Nanobody edits against a Microbulbifer DUF6795 domain-containing protein

The target is a DUF6795 domain-containing protein from Microbulbifer: MAFLNPLKACTFSEMKIRLTLNGEPAAGAKVIRTIDWKDEQVDFFTSDEDGNIDLPAKFESSFTQALPVEFISSQSINVEYKNNNYLIWIYAKRNPGENSEMNGNPINLTCELSDEPKTERKFKSAVKTSCKFI

The starting binder is a nanobody, numbered sequentially along its chain: EVQLVESGGGQVETGGSLRLSCQASGSYFGQHRYAWFRQRPGKEREFVATILSKSGKATYGSSVKGRFTISRDNAKSTVYLQMNSLKPEDTAVYYCYAFSITYSSWGQGTQVTVSS

Co-folded model of the target and the binder:
Amino acid sequence: MAFLNPLKACTFSEMKIRLTLNGEPAAGAKVIRTIDWKDEQVDFFTSDEDGNIDLPAKFESSFTQALPVEFISSQSINVEYKNNNYLIWIYAKRNPGENSEMNGNPINLTCELSDEPKTERKFKSAVKTSCKFI
Amino acid sequence: EVQLVESGGGQVETGGSLRLSCQASGSYFGQHRYAWFRQRPGKEREFVATILSKSGKATYGSSVKGRFTISRDNAKSTVYLQMNSLKPEDTAVYYCYAFSITYSSWGQGTQVTVSS
């Protein structure tokens, strides 16, 4: 059945991230994005020579959902660099609006891989991250 | 800790087929997601295919979509990559990769060489 006017839910807002390890750019790091809303989705990215990476926004059609279900998009970001795995982001996005993770603001992060993730309680849902917001 | 052992690589003519296998050791097989990556000469490792642990959903890199198929056999703790319609550009070392939110591991790789 074709959809004439599908609604789109933003399961992951665009994030621009600069990765460092002990202060040095983490160039060529493999970034693993996992998004879980309805079904799990995994994407792979690579940081550039300056440790920068752009994780583009992800959308799902909410019209294809047969039941009224609360929107909860589970997000995680792992980084593999020099044979180590670093968890830098866990968040449960409860608002399908773009940029709702940061109250509508663009999401720009710096993440030092040697830092341990910390729970932040400034958002509607607790975020666990080793990243600093810019 | 999981060990991954790839096999099934070798030399094949353009248009040919190969099936790669990745044997996972230990009791963690069903808890992990698996992927294949490859490293072509002079290039960085690039994504080829992944298969999710819960849904069994597969996704593919654009250069291999429609030609390669990833699958898993839980009883044998094995992940497969069926490679059809091979091209010289597919020549690479192919790596099996296991991952979860807190864990990742690479195999040692298997060479695939596609001759003209």
């Amino acid at each position: 059945m074709a959809f004439l006017n599908p609604l789109k839910a933003c399961t992951f807002s665009e994030m621009k991230i600069r990765l460092t390890l002990n202060g040095e750019p983490a160039a060529g790091a493999k970034v693993i994005r996992t998004i879980d809303w309805k079904d799990e989705q995994v994407d792979f990215f690579t940081s550039d020579e300056d440790g920068n990476i752009d994780l583009p926004a992800k959308f799902e059609s909410s019209f294809t959902q047969a039941l009224p279900v609360e929107f909860i998009s589970s997000q995680s970001i792992n980084v593999e660099y020099k044979n180590n795995n670093y968890l830098i982001w866990i968040y449960a996005k409860r608002n399908p609006g773009e940029n709702s993770e940061m109250n509508g603001n663009p999401i720009n992060l710096t993440c030092e891989l040697s830092d341990e993730p910390k729970t932040e309680r400034k958002f509607k849902s607790a975020v666990k991250t080793s990243c600093k917001f810019i | 800790e999981v060990q991954l052992v790839e096999s099934g690589g070798g030399q094949v003519e353009t248009g040919g087929s190969l099936r790669l296998s990745c044997q996972a050791s230990g009791s963690y097989f069903g808890q992990h997601r698996y992927a294949w990556f490859r490293q072509r000469p002079g290039k960085e490792r690039e994504f080829v295919a992944t298969i999710l642990s819960k849904s069994g959903k597969a996704t593919y890199g654009s250069s291999v979509k429609g030609r390669f198929t990833i699958s898993r056999d839980n009883a044998k703790s094995t992940v497969y990559l069926q490679m059809n319609s091979l091209k010289p550009e597919d020549t690479a070392v192919y790596y099996c990769y296991a991952f979860s939110i807190t864990y990742s591991s690479w195999g040692q790789g298997t060479q695939v060489t596609v001759s003209s």

All structures and effects on binding here come from prediction, not from laboratory measurement.

The first mutant carries I101L and S104H in the binder's CDR3. I101 makes a backbone hydrogen bond to target N78, and S104 hydrogen-bonds to target N85. After these edits, the predicted affinity is lower. The mutant cannot be placed reliably, so its contacts are unknown, though histidine may be too bulky for the serine's spot. The starting design remains the parent sequence, which changes only when a mutant improves on it.

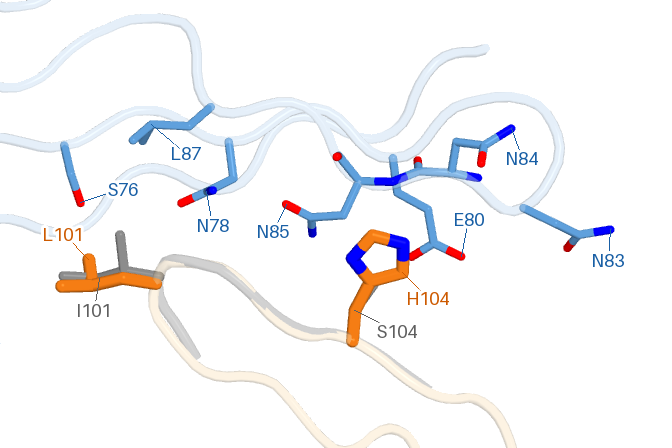
I101L and S104H laid onto the parent pose, with old side chains gray, new ones orange, and target residues including N78 and N85 blue. These views use one predicted model apiece and draw its polar contacts as dashes; only those that persist from model to model count as bonds in the text.

Next come R33K and F99P. Binder R33 forms a salt bridge with target E40, while F99 rests against target I32, V42 and F44. In a word, predicted binding is worse. No dependable pose emerges. Lysine keeps the charge, so the likelier cause is proline, which removes an aromatic ring and constrains the backbone, but the edits are not tested apart.

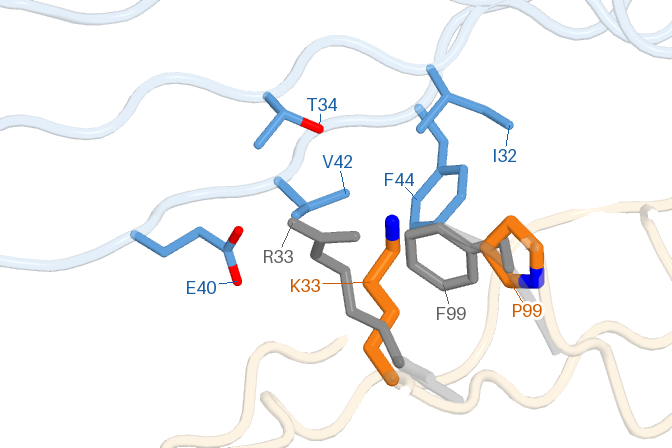
R33K and F99P laid onto the parent pose beside target I32, E40, V42 and F44.

L52E is paired with T102R. Binder L52, in CDR2, lies against target E40 and V42, and T102 only grazes target N78 and N85. Computed against the parent sequence, the outcome is negative for binding. The new contacts are uncertain, but glutamate plausibly gives up a nonpolar contact while bringing negative charge toward target E40.

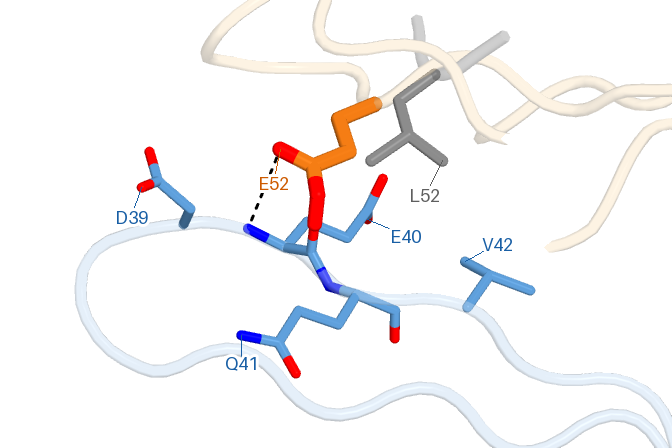
L52E with target D39, E40, Q41 and V42.

T50I and Y97R change a CDR2 threonine touching target F44 and a CDR3 tyrosine that contacts target I32 and hydrogen-bonds to target E80. Carrying both, the nanobody is expected to bind more weakly than the parent sequence. Its placement is unresolved. Arginine could in principle pair with target E80, but may be a poor substitute for a ring beside target I32.

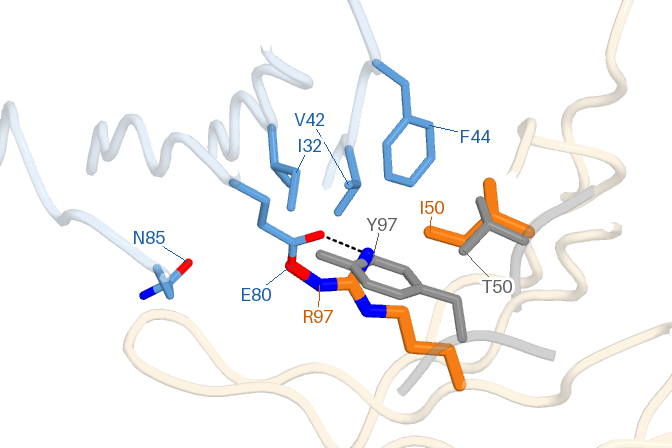
Y97R and T50I with target I32, F44 and E80.

T59D alters a CDR2 residue with no steady target contact, and I101G alters the binder residue whose backbone bonds to target N78. Relative to the parent sequence, they make the modelled interaction weaker. The pose is unreliable. Glycine can still form backbone hydrogen bonds, but its flexibility may loosen this stretch of CDR3.

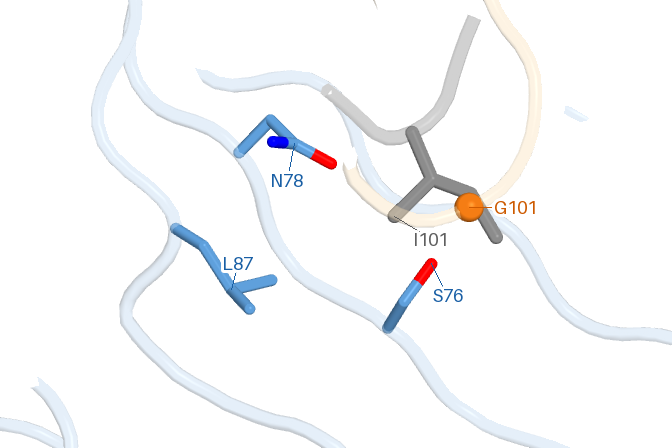
I101G with target S76, N78 and L87.

R33A and I101L revisit the binder's salt bridge to target E40 and its backbone bond to target N78. The predicted change in binding is a decrease. There is no trustworthy structure to inspect. Alanine cannot form a salt bridge, which could account for the loss, though the leucine may contribute.

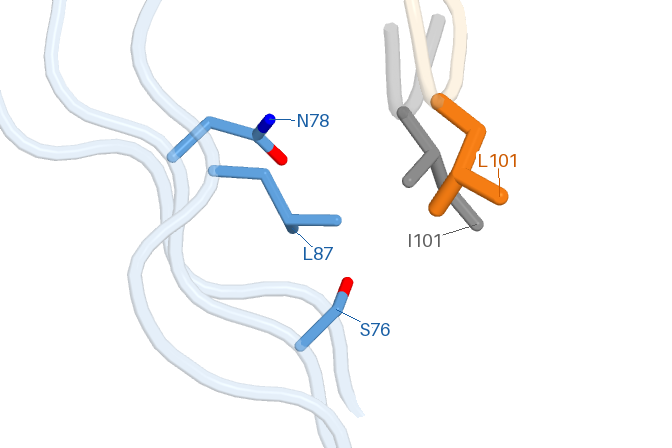
I101L laid onto the parent pose near target S76, N78 and L87.

F99H and T102L replace the ring covering target I32, V42 and F44 and the threonine brushing target N78 and N85. After the swap, the computed affinity is lower. The binder finds no clear position. Histidine is smaller and more polar than phenylalanine, and probably suits this hydrophobic patch less well.

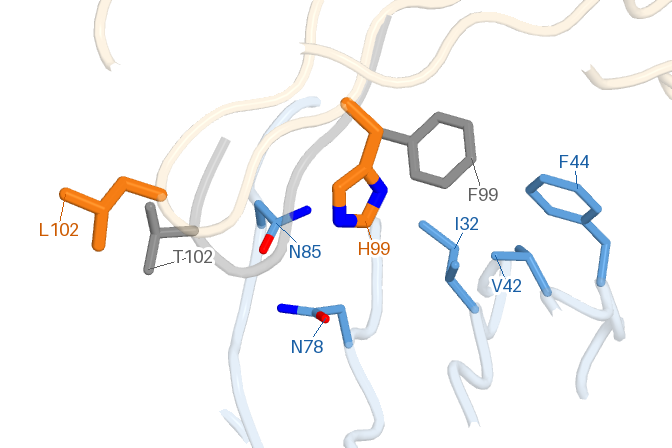
F99H and T102L laid onto the parent pose near target I32, V42, F44, N78 and N85.

A35L comes with I101S. Binder A35, in CDR1, just reaches target F44, and I101 has its backbone bond to target N78. The prediction, in a word, is worse. Contacts cannot be assigned, but leucine may crowd a site sized for alanine, and serine may support the CDR3 shape less well than isoleucine.

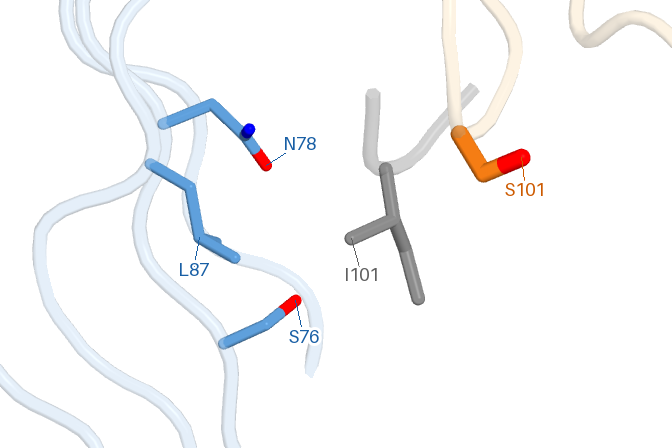
I101S laid onto the parent pose beside target S76, N78 and L87.

T102I and S104P replace a threonine lightly touching target N78 and N85 and the serine hydrogen-bonded to target N85. Against the parent sequence, the computed effect on binding is negative. No convincing complex results. Proline lacks the serine's hydroxyl and may also distort the loop.

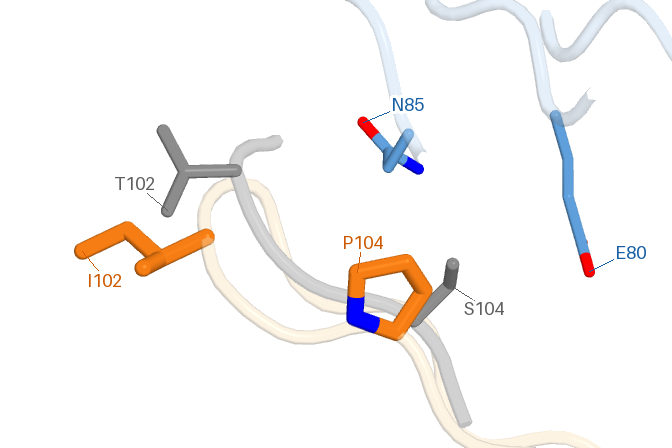
S104P and T102I laid onto the parent pose beside target E80 and N85.

F99I and I101L exchange hydrophobic side chains where the binder covers target I32, V42 and F44 and bonds through its backbone to target N78. With these edits, the nanobody is predicted to be a weaker binder than the parent sequence. The pose is again doubtful. Position 99 may need a broad, nonpolar ring, but every mutant containing I101L has lost ground, so either edit could be responsible.

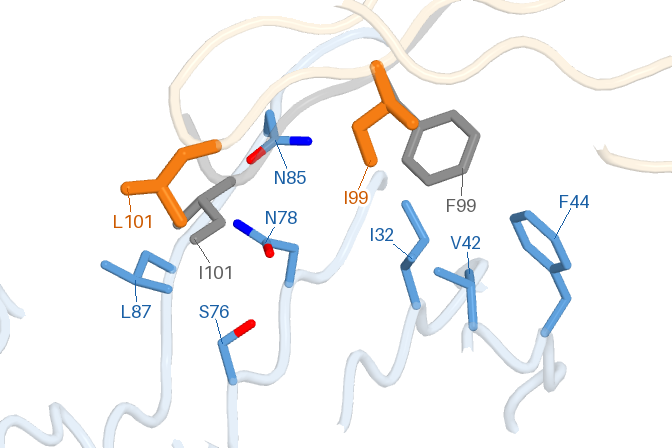
I101L and F99I laid onto the parent pose near target I32, V42, F44 and N78.

A35Y and Y103F affect two marginal contacts, binder A35 with target F44 and binder Y103 with target N85. Compared with the parent sequence, the predicted interaction is weaker. The geometry stays uncertain. A second large side chain at position 35 again suggests limited room, although the lost hydroxyl at 103 could also matter.

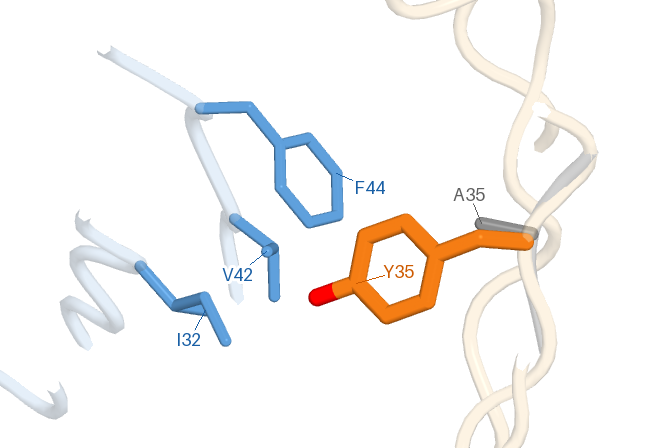
A35Y laid onto the parent pose near target I32, V42 and F44.

L52V and K54I both fall in CDR2, where L52 leans on target E40 and V42 and K54 forms a salt bridge with target D36. The modelled change in binding is a decrease. The mutant has no settled pose from which to read contacts. The shorter valine may not reach as far as leucine, and isoleucine cannot pair with the target's aspartate, so both edits may contribute.

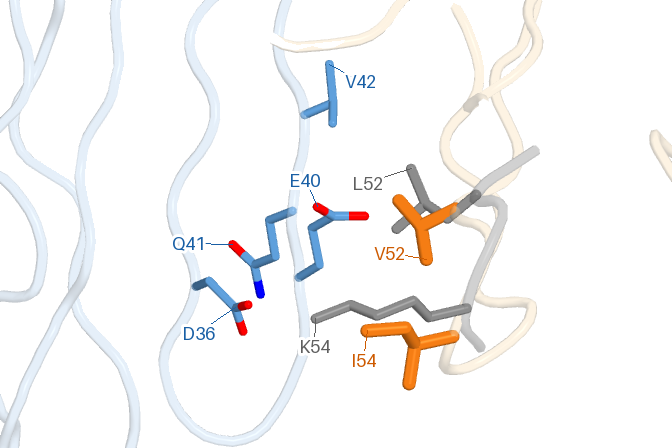
L52V and K54I with target D36, E40, Q41 and V42.

R33K and S104T change the CDR1 arginine paired with target E40 and the CDR3 serine bonded to target N85. After these edits, the predicted affinity is higher, and this mutant becomes the parent sequence. Binder K33 keeps the salt bridge and also touches target V42. T104 keeps the hydrogen bond to target N85, sits against that residue, and adds a hydrogen bond to target E80. Elsewhere, binder Y97 gains contact with target F44. The likely reason is that each edit preserves the charge or hydroxyl already in use while adding contact, though their shares cannot be separated. The result also points toward proline as the trouble in the earlier R33K and F99P mutant.

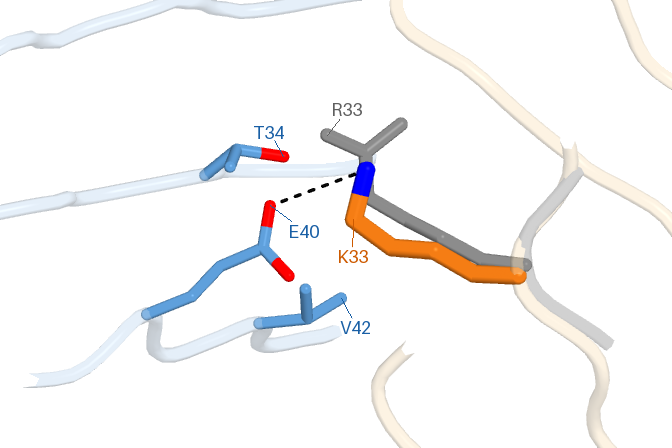
R33K with target T34, E40 and V42.

H32Y comes with S100T. Binder H32, in CDR1, has no consistent contact with the target, and S100, in CDR3, only skims target N78. In a word, predicted binding is better, and both edits join the parent sequence. Y32 still makes no steady contact, and T100 still only skims target N78. Binder I101 gains contact with target T34 and loses it with target L87, while binder Y97 comes away from target I32. These contacts do not explain the gain, which may reflect a change in loop shape.

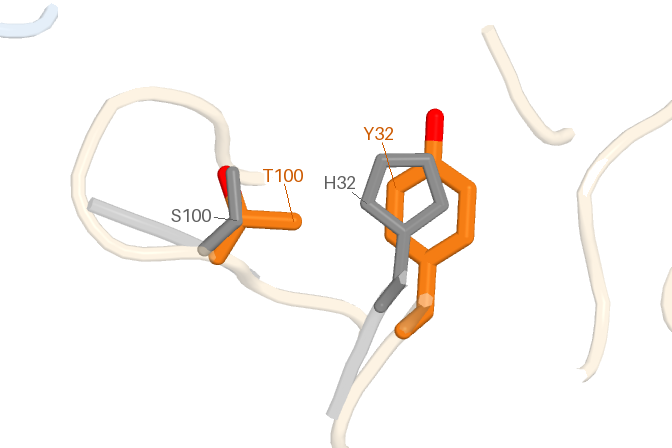
S100T and H32Y, with no target residue close enough to be drawn.

T50S and T104S each remove a methyl group. Binder T50 rests on target F44, and T104 hydrogen-bonds to target E80 and N85 while lying against the latter. Computed against the parent sequence, the outcome is negative for binding, so both threonines stay. S50 hardly reaches target F44, and S104 retains only the hydrogen bond to target N85. The methyl groups probably fill small gaps, and at 104 the branch may also help orient the hydroxyl.

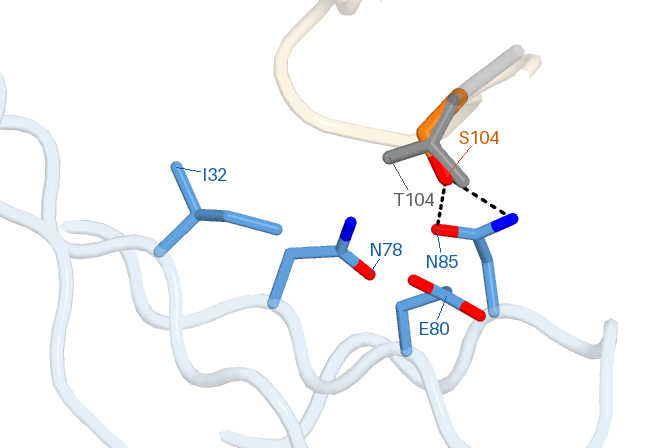
T104S with target I32, N78, E80 and N85.

K33N and T50Y replace the lysine that pairs with target E40 and touches target V42, and the threonine on target F44. Carrying both, the nanobody is predicted to be a far weaker binder than the parent sequence, and neither edit is kept. It cannot be positioned with any confidence. Asparagine has no charge for the salt bridge, and tyrosine may be much too large for the threonine's space.

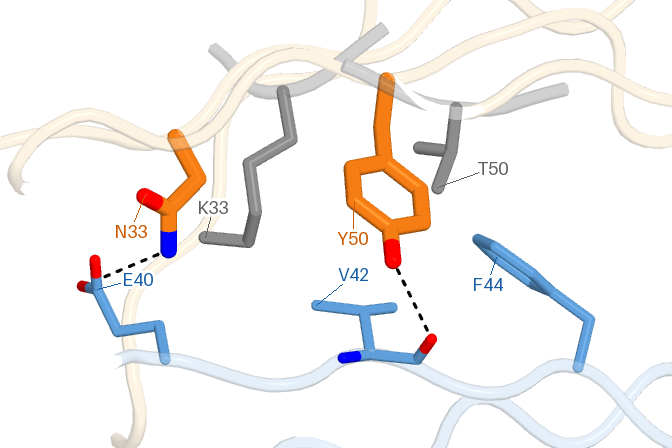
K33N and T50Y with target E40, V42 and F44.

S53D is paired with Y97F. Binder S53, in CDR2, has no stable target contact, while Y97 touches target F44 and hydrogen-bonds to target E80. Relative to the parent sequence, the edits make the predicted interaction far stronger, and both are kept. F97 lies against target I32, F44 and E80. Backbone hydrogen bonds form from binder R45 to target K30 and from binder T100 and I101 to target N78. Meanwhile, I101 leaves target T34, and T104 loses its hydrogen bonds to target E80 and N85. D53 sits near the like charge of target E40, which looks unfavorable. The gain therefore more plausibly comes from the ring settling closer without its hydroxyl, but no mutant isolates either edit.

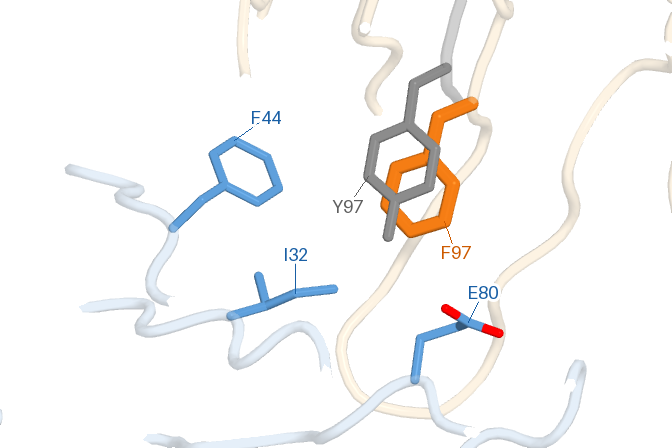
Y97F with target I32, F44 and E80.

This last mutant is the best design overall, with a confidently modelled interface and far better predicted binding than the start. It carries H32Y, R33K, S53D, Y97F, S100T and S104T.

Its sequence is: EVQLVESGGGQVETGGSLRLSCQASGSYFGQYKYAWFRQRPGKEREFVATILDKSGKATYGSSVKGRFTISRDNAKSTVYLQMNSLKPEDTAVYYCFAFTITYTSWGQGTQVTVSS

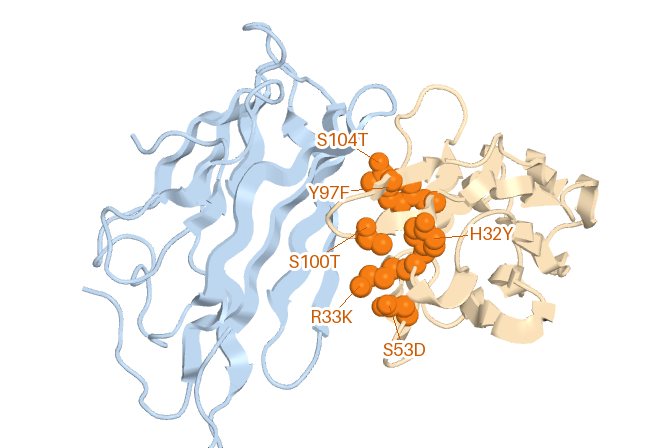
The whole final complex, with the target pale blue, the binder pale orange, and side chains that differ from the start as orange spheres.

The predictions favor a binder that covers the hydrophobic strand surface at target I32, V42 and F44. Phenylalanines at binder 97 and 99 sit at the center, supported by framework F37 and F47 and by L52. Threonine seems to suit binder 50, since mutants with serine, isoleucine or tyrosine there all fare worse, and position 35 appears best left small. Opposite target E40, the predictions favor a positive charge at binder 33, where lysine also reaches target V42.

Along the polar side of the site, the favored design uses the backbone of binder T100, I101 and T102 to bond with target N78 and N85, with threonine at 104 lying against target E80 and N85. Framework W106 bonds to target E80, and R45 makes a backbone bond to target K30. Because every mutant carries two edits, these single-position preferences remain inferences. The predictions argue against proline or glycine at the CDR3 contacts, replacing F99 or I101, shortening or charging L52, adding bulk at 35 or 50, and removing the charge at 33.